Our target is the SAMD1-like winged helix domain of mouse zinc finger MYND domain-containing protein 11: KRRQADTKAIQHLWAAIEIIRNQKQIANIDRITKYMSRVHGMHPKETTRQLSLAVKDGLIVETLTVGCKGSKAGIEQ

Our starting binder is an antibody Fv: VH: QVQLVQSGAEVKKPGSSVKVSCKASGGFFSYDLINWVRQAPGQGLEWMGGIFPKYGTDNYAQKFQGRVTITADKSTSTAYMELSSLRSEDTAVYYCARAQFTQTINPFVLDVWGQGTTVTVSS VL: QSVLTQPPSASGTPGQRVTISCSGSSSNILVMSVNWYQQLPGTAPKLLIYDDNKRPSGVPDRFSGSKSGTSASLAISGLQSEDEADYYCAAYDISLEAVVFGGGIKLTVL

The predicted pose of the binder on its target:
């Protein structure tokens, strides 16, 4: 229950990532947490928690060179 | 090869409710954003809301807030959209749609669509 | 009316190049990816372009998408009679927290 990502949080994270990348910046955790705090009032710890859950489920992909980006999970049930 | 199959046409009276089903096969259900989009006769597409079945949390367009409920049953891979307090202007084709994300990073990309469910609201 | 603005109709003849426009704002097209849908008469919409300019498998390369500022365009080269359809642009709007569509454009092939 508490180990699940929130649909609205995932959508906000996805939008944050796209905005940062459209500004030609790497969507790293610092930029994502600052956006989420400024725009949505989300505490950086909660942003990190939601982001890690989205990454675990494959809805956001974290890479070494470009930071986070949105993705559909390739996870098979 | 994801497929979405919707329930059949409905004729409803004003003030009643309708519940449309959308059964998914051939893919991941729990992690997909299932969207509902409607289209009134001769009109354009209008997004109503969506749900990730695993998470159970809803996202609704403001216009439908309070009248629409979107749910999912993971055991049957079926999503539902219920619209209450129906009016004649709710007459439309209702579609479910989802991303089949083998090559996209945007959860709002709707590459798989159901066949549509016609809902007619008349006195 | 629709959050994204499209002209109501466009036309062309077989073999021509047609460009279909979509106008948005700083809360959608400027900052978010644009998707395009084709709807043939009597059918459900079909994804045509995603992430501004990418084609799903099975969509011919004569369809191309582009974006500049708050505007997006769908170009169809080598127009064919089967391209006669309604075309919708779509994007997520960060202010409305919702997917928004253009009003749709009816393309007629003469």
């Amino acid at each position: 229950k508490r180990r699940q990502a929130d649909t609205k949080a995932i959508q906000h994270l996805w939008a944050a990532i796209e905005i940062i990348r459209n500004q030609k910046q790497i969507a790293n955790i610092d930029r994502i947490t600052k956006y989420m705090s400024r725009v949505h009032g989300m505490h950086p710890k909660e942003t990190t928690r939601q982001l890690s859950l989205a990454v675990k489920d494959g809805l956001i992909v974290e890479t070494l060179t470009v930071g986070c980006k949105g993705s559909k999970a390739g996870i098979e049930q | 090869q994801v497929q979405l199959v919707q329930s059949g046409a409905e004729v409803k009276k004003p003030g009643s409710s309708v519940k449309v089903s959308c059964k998914a096969s051939g893919g991941f259900f729990s992690y997909d954003l299932i969207n509902w989009v409607r289209q009134a006769p001769g009109q354009g597409l209008e997004w109503m809301g969506g749900i990730f079945p695993k998470y159970g949390t809803d996202n609704y367009a403001q216009k439908f807030q309070g009248r629409v409920t979107i749910t999912a049953d993971k055991s049957t891979s079926t999503a539902y959209m219920e619209l209450s307090s129906l009016r004649s202007e709710d007459t439309a084709v209702y579609y479910c749609a989802r991303a089949q994300f083998t090559q996209t990073i945007n959860p709002f990309v709707l590459d798989v669509w159901g066949q549509g469910t016609t809902v007619t609201v008349s006195s | 009316q629709s959050v994204l603005t499209q002209p109501p109709s466009a036309s062309g003849t077989p073999g021509q190049r047609v460009t279909i426009s979509c106008s948005g704002s700083s809360s959608n097209i400027l900052v978010m990816s644009v998707n395009w849908y084709q709807q043939l008469p009597g059918t459900a919409p079909k994804l045509l372009i995603y992430d501004d300019n990418k084609r799903p498998s099975g969509v011919p390369d004569r369809f191309s998408g582009s974006k500049s500022g708050t505007s997006a365009s769908l170009a169809i080269s080598g127009l064919q009679s089967e391209d006669e359809a309604d075309y919708y642009c779509a994007a997520y709007d960060i202010s409305l927290e919702a997917v928004v569509f253009g009003g749709g454009i009816k393309l007629t092939v003469l």

The site centers on a helical face running from Thr7 to Asn22, with Asp57 and Leu59 alongside. Binder residues are labeled heavy or light and numbered sequentially along each chain; unlabeled residues are the target's. Nothing here is measured: structures and outcomes alike are computed.

We begin with heavy Asn106→Leu/light Val31→Tyr. The asparagine rests on Trp14, while the valine touches Ile19 and hydrogen-bonds through its backbone to Asn22. The pair is expected to weaken the complex. No reliable pose emerges to explain why, and the start remains our working design.

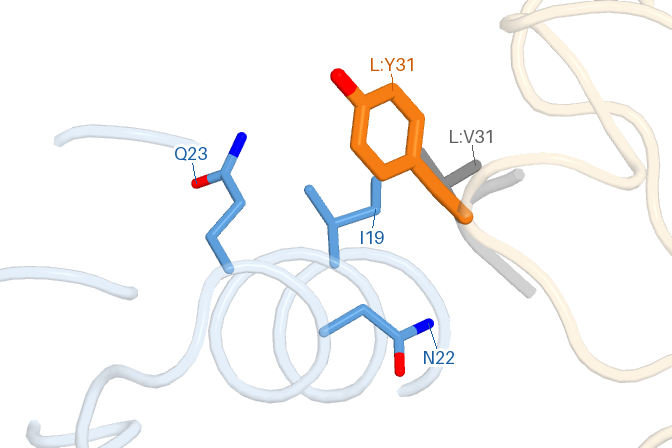
Light Val31→Tyr, old side chain gray and new orange, with target Ile19, Asn22 and Gln23 in blue. Throughout, dashed lines are the polar contacts of just the one model drawn; some don't hold up in repeat predictions, and the text doesn't count them.

Next is heavy Thr57→Leu in CDR-H2, where threonine lies against Thr7 and makes a backbone hydrogen bond to it. Versus the working design, this is predicted to be the weaker binder. Leucine only grazes the target, the pose moves, and heavy Lys54 loses its salt bridge to Asp57. The spot may be too tight for leucine.

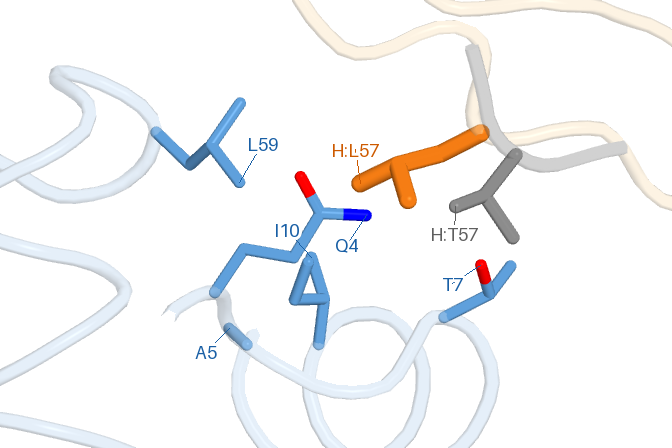
Heavy Thr57→Leu near target Thr7, Ile10 and Leu59, with the old binder overlaid on the new pose.

Now take heavy Phe52→Leu/Lys54→Leu/Thr57→Ser. The phenylalanine covers Thr7, Ile10 and Leu59, the lysine bonds to Gln4 and Asp57, and the threonine holds Thr7. This variant is predicted to bind far better and becomes the working design. Both leucines meet Leu59, and the serine hydrogen-bonds to Thr7. In the shifted pose, heavy Leu33 reaches Trp14, and light Asp51 no longer sits near the like-charged Glu18. Better hydrophobic fit and less repulsion plausibly help, though no single substitution can take the credit.

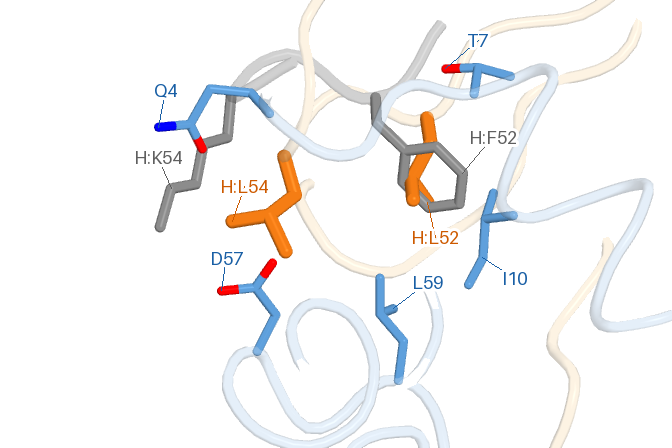
Heavy Phe52→Leu/Lys54→Leu with target Thr7, Asp57 and Leu59.

In CDR-H3 we have heavy Gln100→Tyr/Phe101→Val/Phe108→Ser. The glutamine has no lasting contact; heavy Phe101 touches Trp14, Ile17 and Lys69, and heavy Phe108 touches Gln11, Trp14 and Ala15. These substitutions greatly weaken predicted binding. Valine reaches Trp14 and Leu59, but neither tyrosine nor serine engages the target. Stripping two rings from around Trp14 is the likely cost.

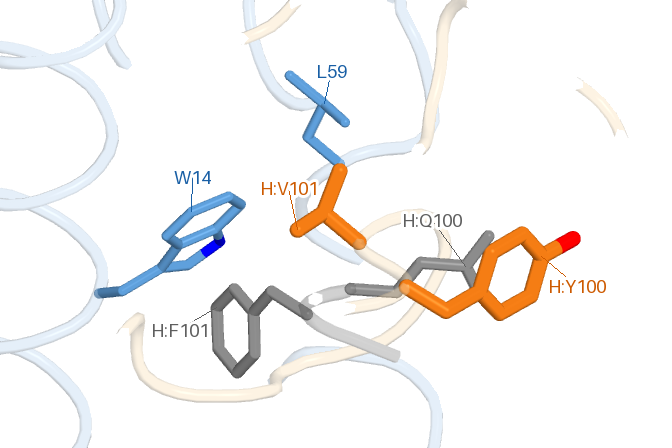
Heavy Gln100→Tyr/Phe101→Val with target Trp14 and Leu59, the old binder overlaid on the new pose.

Consider heavy Thr102→Ile/Asn106→Gly/Phe108→Tyr. The threonine has no regular partner, the asparagine now lies on Glu18, and the phenylalanine spans Gln11, Trp14 and Ala15. The complex is expected to be about as strong, so we keep the working design. Tyrosine hydrogen-bonds to the backbone of Gln11 and Ala15, glycine brushes Gln77, and isoleucine stays free. Gains and losses may cancel.

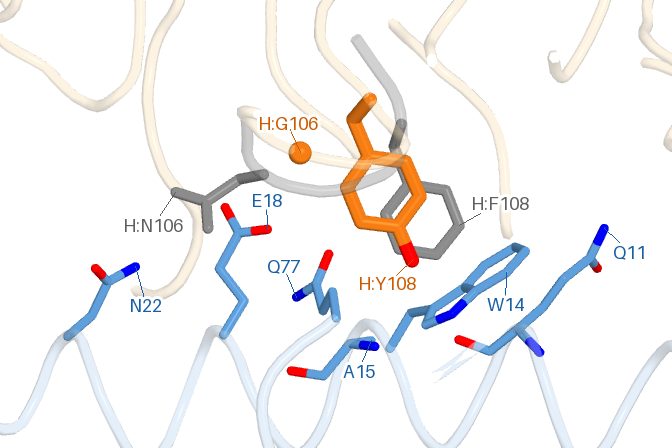
Heavy Asn106→Gly/Phe108→Tyr with target Gln11, Trp14, Ala15, Glu18 and Gln77.

In heavy Asp58→Ala/light Asp52→Asn, the first aspartate skims Thr7 and the second has no stable contact. Against the working design, this is the weaker binder in prediction. Neither new residue engages the target, and heavy Leu33 leaves Gln11 and Trp14 as the pose moves. The local contacts do not explain the result.

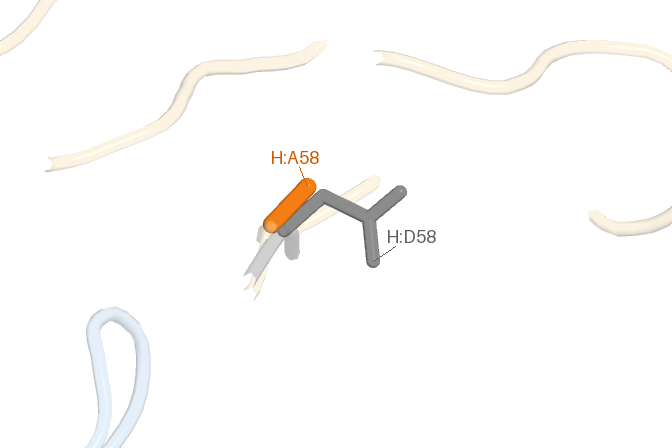
Heavy Asp58→Ala, with no target residue close enough to draw.

Then comes heavy Tyr55→His/light Val31→Trp. The tyrosine nestles among Ala5, Asp6, Ile10, Asp57 and Leu59 and hydrogen-bonds to Asp57; the valine meets Ile19 and Asn22. This variant is computed to bind far worse. Histidine keeps the Asp57 bond but loses Ile10 and Leu59, while tryptophan retains the valine's contacts and adds Gln23. Lost hydrophobic packing, added bulk, or both may be responsible.

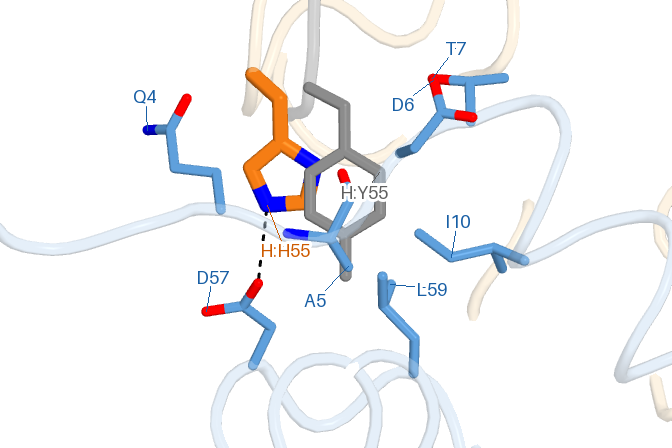
Heavy Tyr55→His with target Ala5, Ile10, Asp57 and Leu59.

Heavy Tyr31→Arg/Asn106→Gly replaces a CDR-H1 tyrosine on Leu59 and the asparagine on Glu18. The pair strengthens predicted binding, and we carry it forward. Arginine lies along Gly58 and Leu59 and hydrogen-bonds to the Asp57 backbone; glycine makes no lasting contact. A long side chain with a donor tip seems suited to this edge, though glycine may also let CDR-H3 settle.

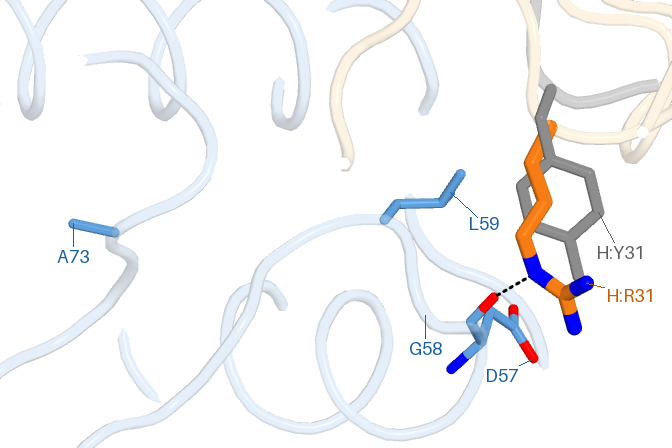
Heavy Tyr31→Arg with target Asp57, Gly58 and Leu59.

On that background, take heavy Leu33→Val/heavy Phe108→Tyr/light Val99→Leu. Both heavy residues touch Trp14, the phenylalanine also touches Ala15, and the light valine has no steady partner. We expect a weaker complex from this variant. Both Trp14 contacts survive and tyrosine bonds to the Ala15 backbone, but heavy Arg31 and heavy Asn59 lose their hydrogen bonds. Those indirect losses may matter; the tyrosine, seen earlier in a neutral variant, cannot be singled out.

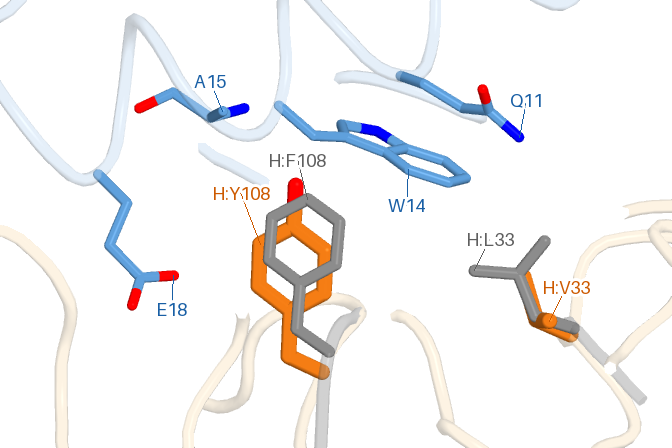
Heavy Leu33→Val/Phe108→Tyr with target Trp14, Ala15 and Glu18.

In heavy Thr102→Ala/light Glu97→Tyr, the threonine just reaches Gly58, while the CDR-L3 glutamate forms a salt bridge with Lys8 and a hydrogen bond with His12. Versus the working design, this is modelled as the weaker binder. Alanine grazes Trp14 and Ala73, and tyrosine leans on His12 and His40. That packing probably cannot repay the lost charge pair.

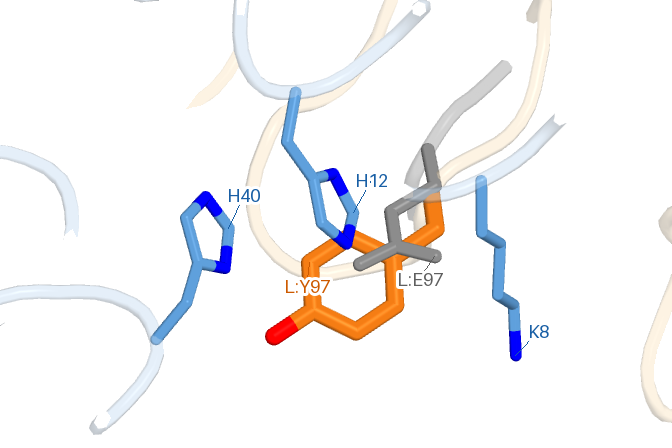
Light Glu97→Tyr with target Lys8, His12 and His40.

Light Val31→Leu/Tyr92→Asn changes the valine at Ile19 and Asn22, and a tyrosine that bonds to Gln11 and covers Ala15. The variant is predicted to bind worse. Leucine preserves the valine's contacts, whereas asparagine scarcely reaches Ala15 and lacks the Gln11 bond. Losing the ring's reach is a plausible cause, although leucine may contribute.

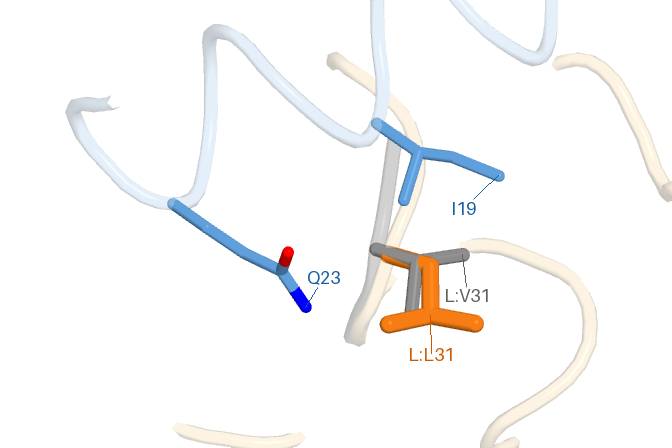
Light Val31→Leu with target Ile19 and Gln23.

Heavy Asn59→Glu alters a CDR-H2 residue that hydrogen-bonds to Gln11. This substitution slightly strengthens computed binding and joins the working design. Glutamate forms a salt bridge with Lys8, and heavy Gln103 picks up Glu76. The gain is perhaps small because one polar interaction replaces another.

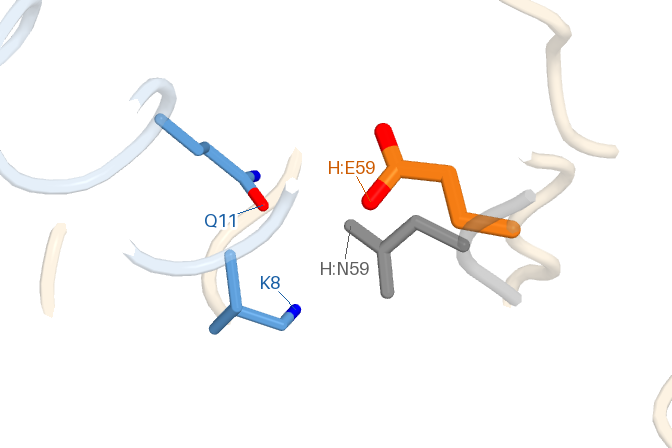
Heavy Asn59→Glu with target Lys8 and Gln11.

Now heavy Pro107→Ile, where proline sits against Trp14 and Gln77. This is expected to weaken the complex. Isoleucine keeps both partners, but heavy Leu33 loses Trp14 and heavy Phe101 loses Leu59. Proline's rigid ring may hold CDR-H3 in a shape that supports the surrounding packing.

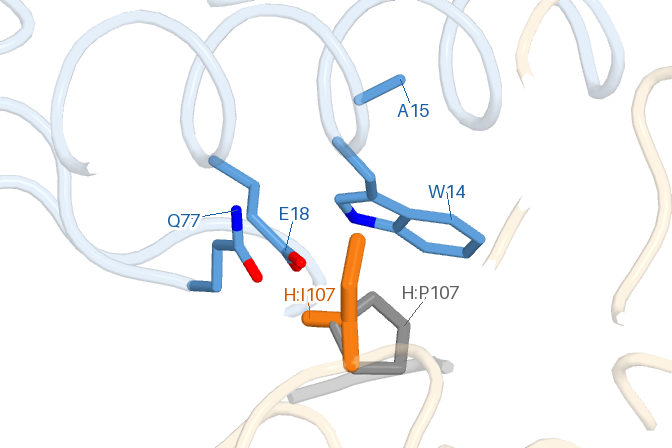
Heavy Pro107→Ile with target Trp14 and Gln77.

Heavy Pro53→Leu replaces a CDR-H2 proline with no persistent target contact. It is predicted to be about as good a binder as the working design, which stays unchanged. Leucine also stays clear of the target, which probably explains the tolerance, even as heavy Phe101 trades Trp14 for Ile60 and Val61.

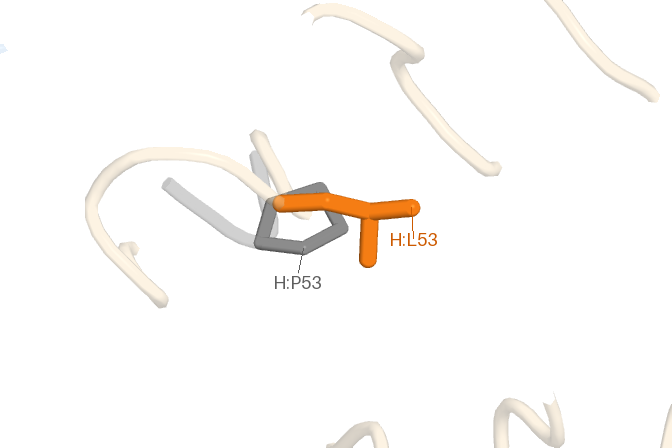
Heavy Pro53→Leu, with no target residue near enough to show.

Light Met32→Leu changes a CDR-L1 methionine lying across Ala15, Glu18 and Ile19. The variant is predicted to bind worse. Leucine touches the same residues, but the pose moves, drawing heavy Leu52 and heavy Leu54 off Leu59 and heavy Leu33 off Trp14. A branched side chain may fit this helix less easily than flexible methionine.

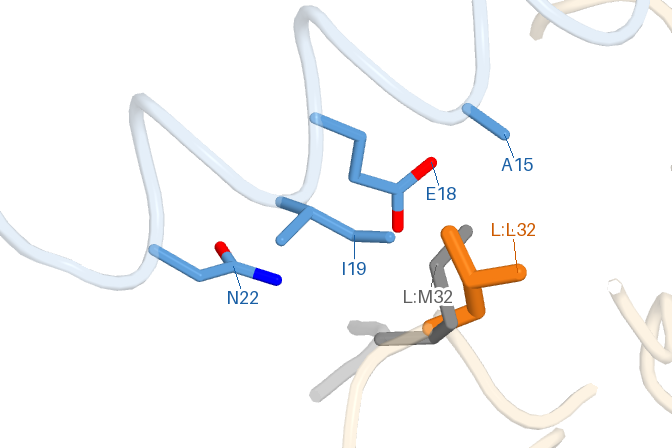
Light Met32→Leu with target Ala15, Glu18 and Ile19.

The best design overall carries heavy Tyr31→Arg/Phe52→Leu/Lys54→Leu/Thr57→Ser/Asn59→Glu/Asn106→Gly and the starting light chain. Its interface is modelled with confidence, and it is predicted to bind far better than the start: VH: QVQLVQSGAEVKKPGSSVKVSCKASGGFFSRDLINWVRQAPGQGLEWMGGILPLYGSDEYAQKFQGRVTITADKSTSTAYMELSSLRSEDTAVYYCARAQFTQTIGPFVLDVWGQGTTVTVSS VL: QSVLTQPPSASGTPGQRVTISCSGSSSNILVMSVNWYQQLPGTAPKLLIYDDNKRPSGVPDRFSGSKSGTSASLAISGLQSEDEADYYCAAYDISLEAVVFGGGIKLTVL

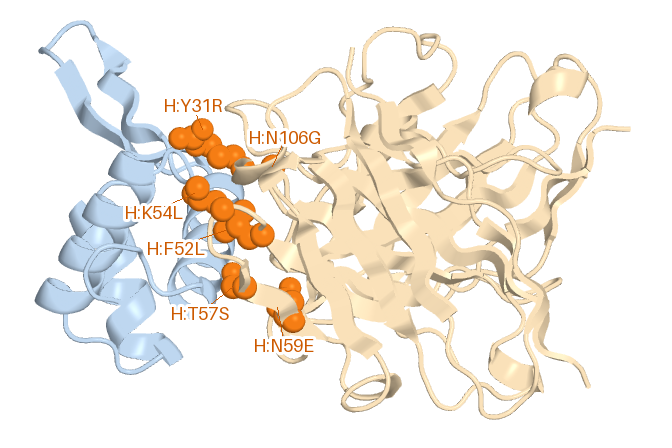
The final complex, target pale blue and binder pale orange, with side chains that differ from the start as orange spheres.

So what does this target want? Bearing in mind that many substitutions come in groups, the predictions favor hydrophobic cover for Trp14, from heavy Leu33, Phe101, Pro107 and Phe108, and for Leu59, from heavy Leu52, Leu54 and Tyr55. Around that core, they favor small, polar heavy Ser57 at Thr7, and heavy Arg31 donating to the Asp57 backbone, accompanied by heavy Gly106. Acidic heavy Glu59 and light Glu97 face Lys8. Along the helix, they favor compact light Val31, flexible light Met32 and aromatic light Tyr92.

The predictions disfavor leucine at heavy 57 or light 32 and isoleucine at heavy 107. They also go against combinations that enlarge light Val31, remove the charge of light Glu97, or shrink the aromatics at heavy 55, 101 and 108 or light 92. Keeping a residue's own contacts is no guarantee, because predicted binding can still fall as the rest of the interface rearranges.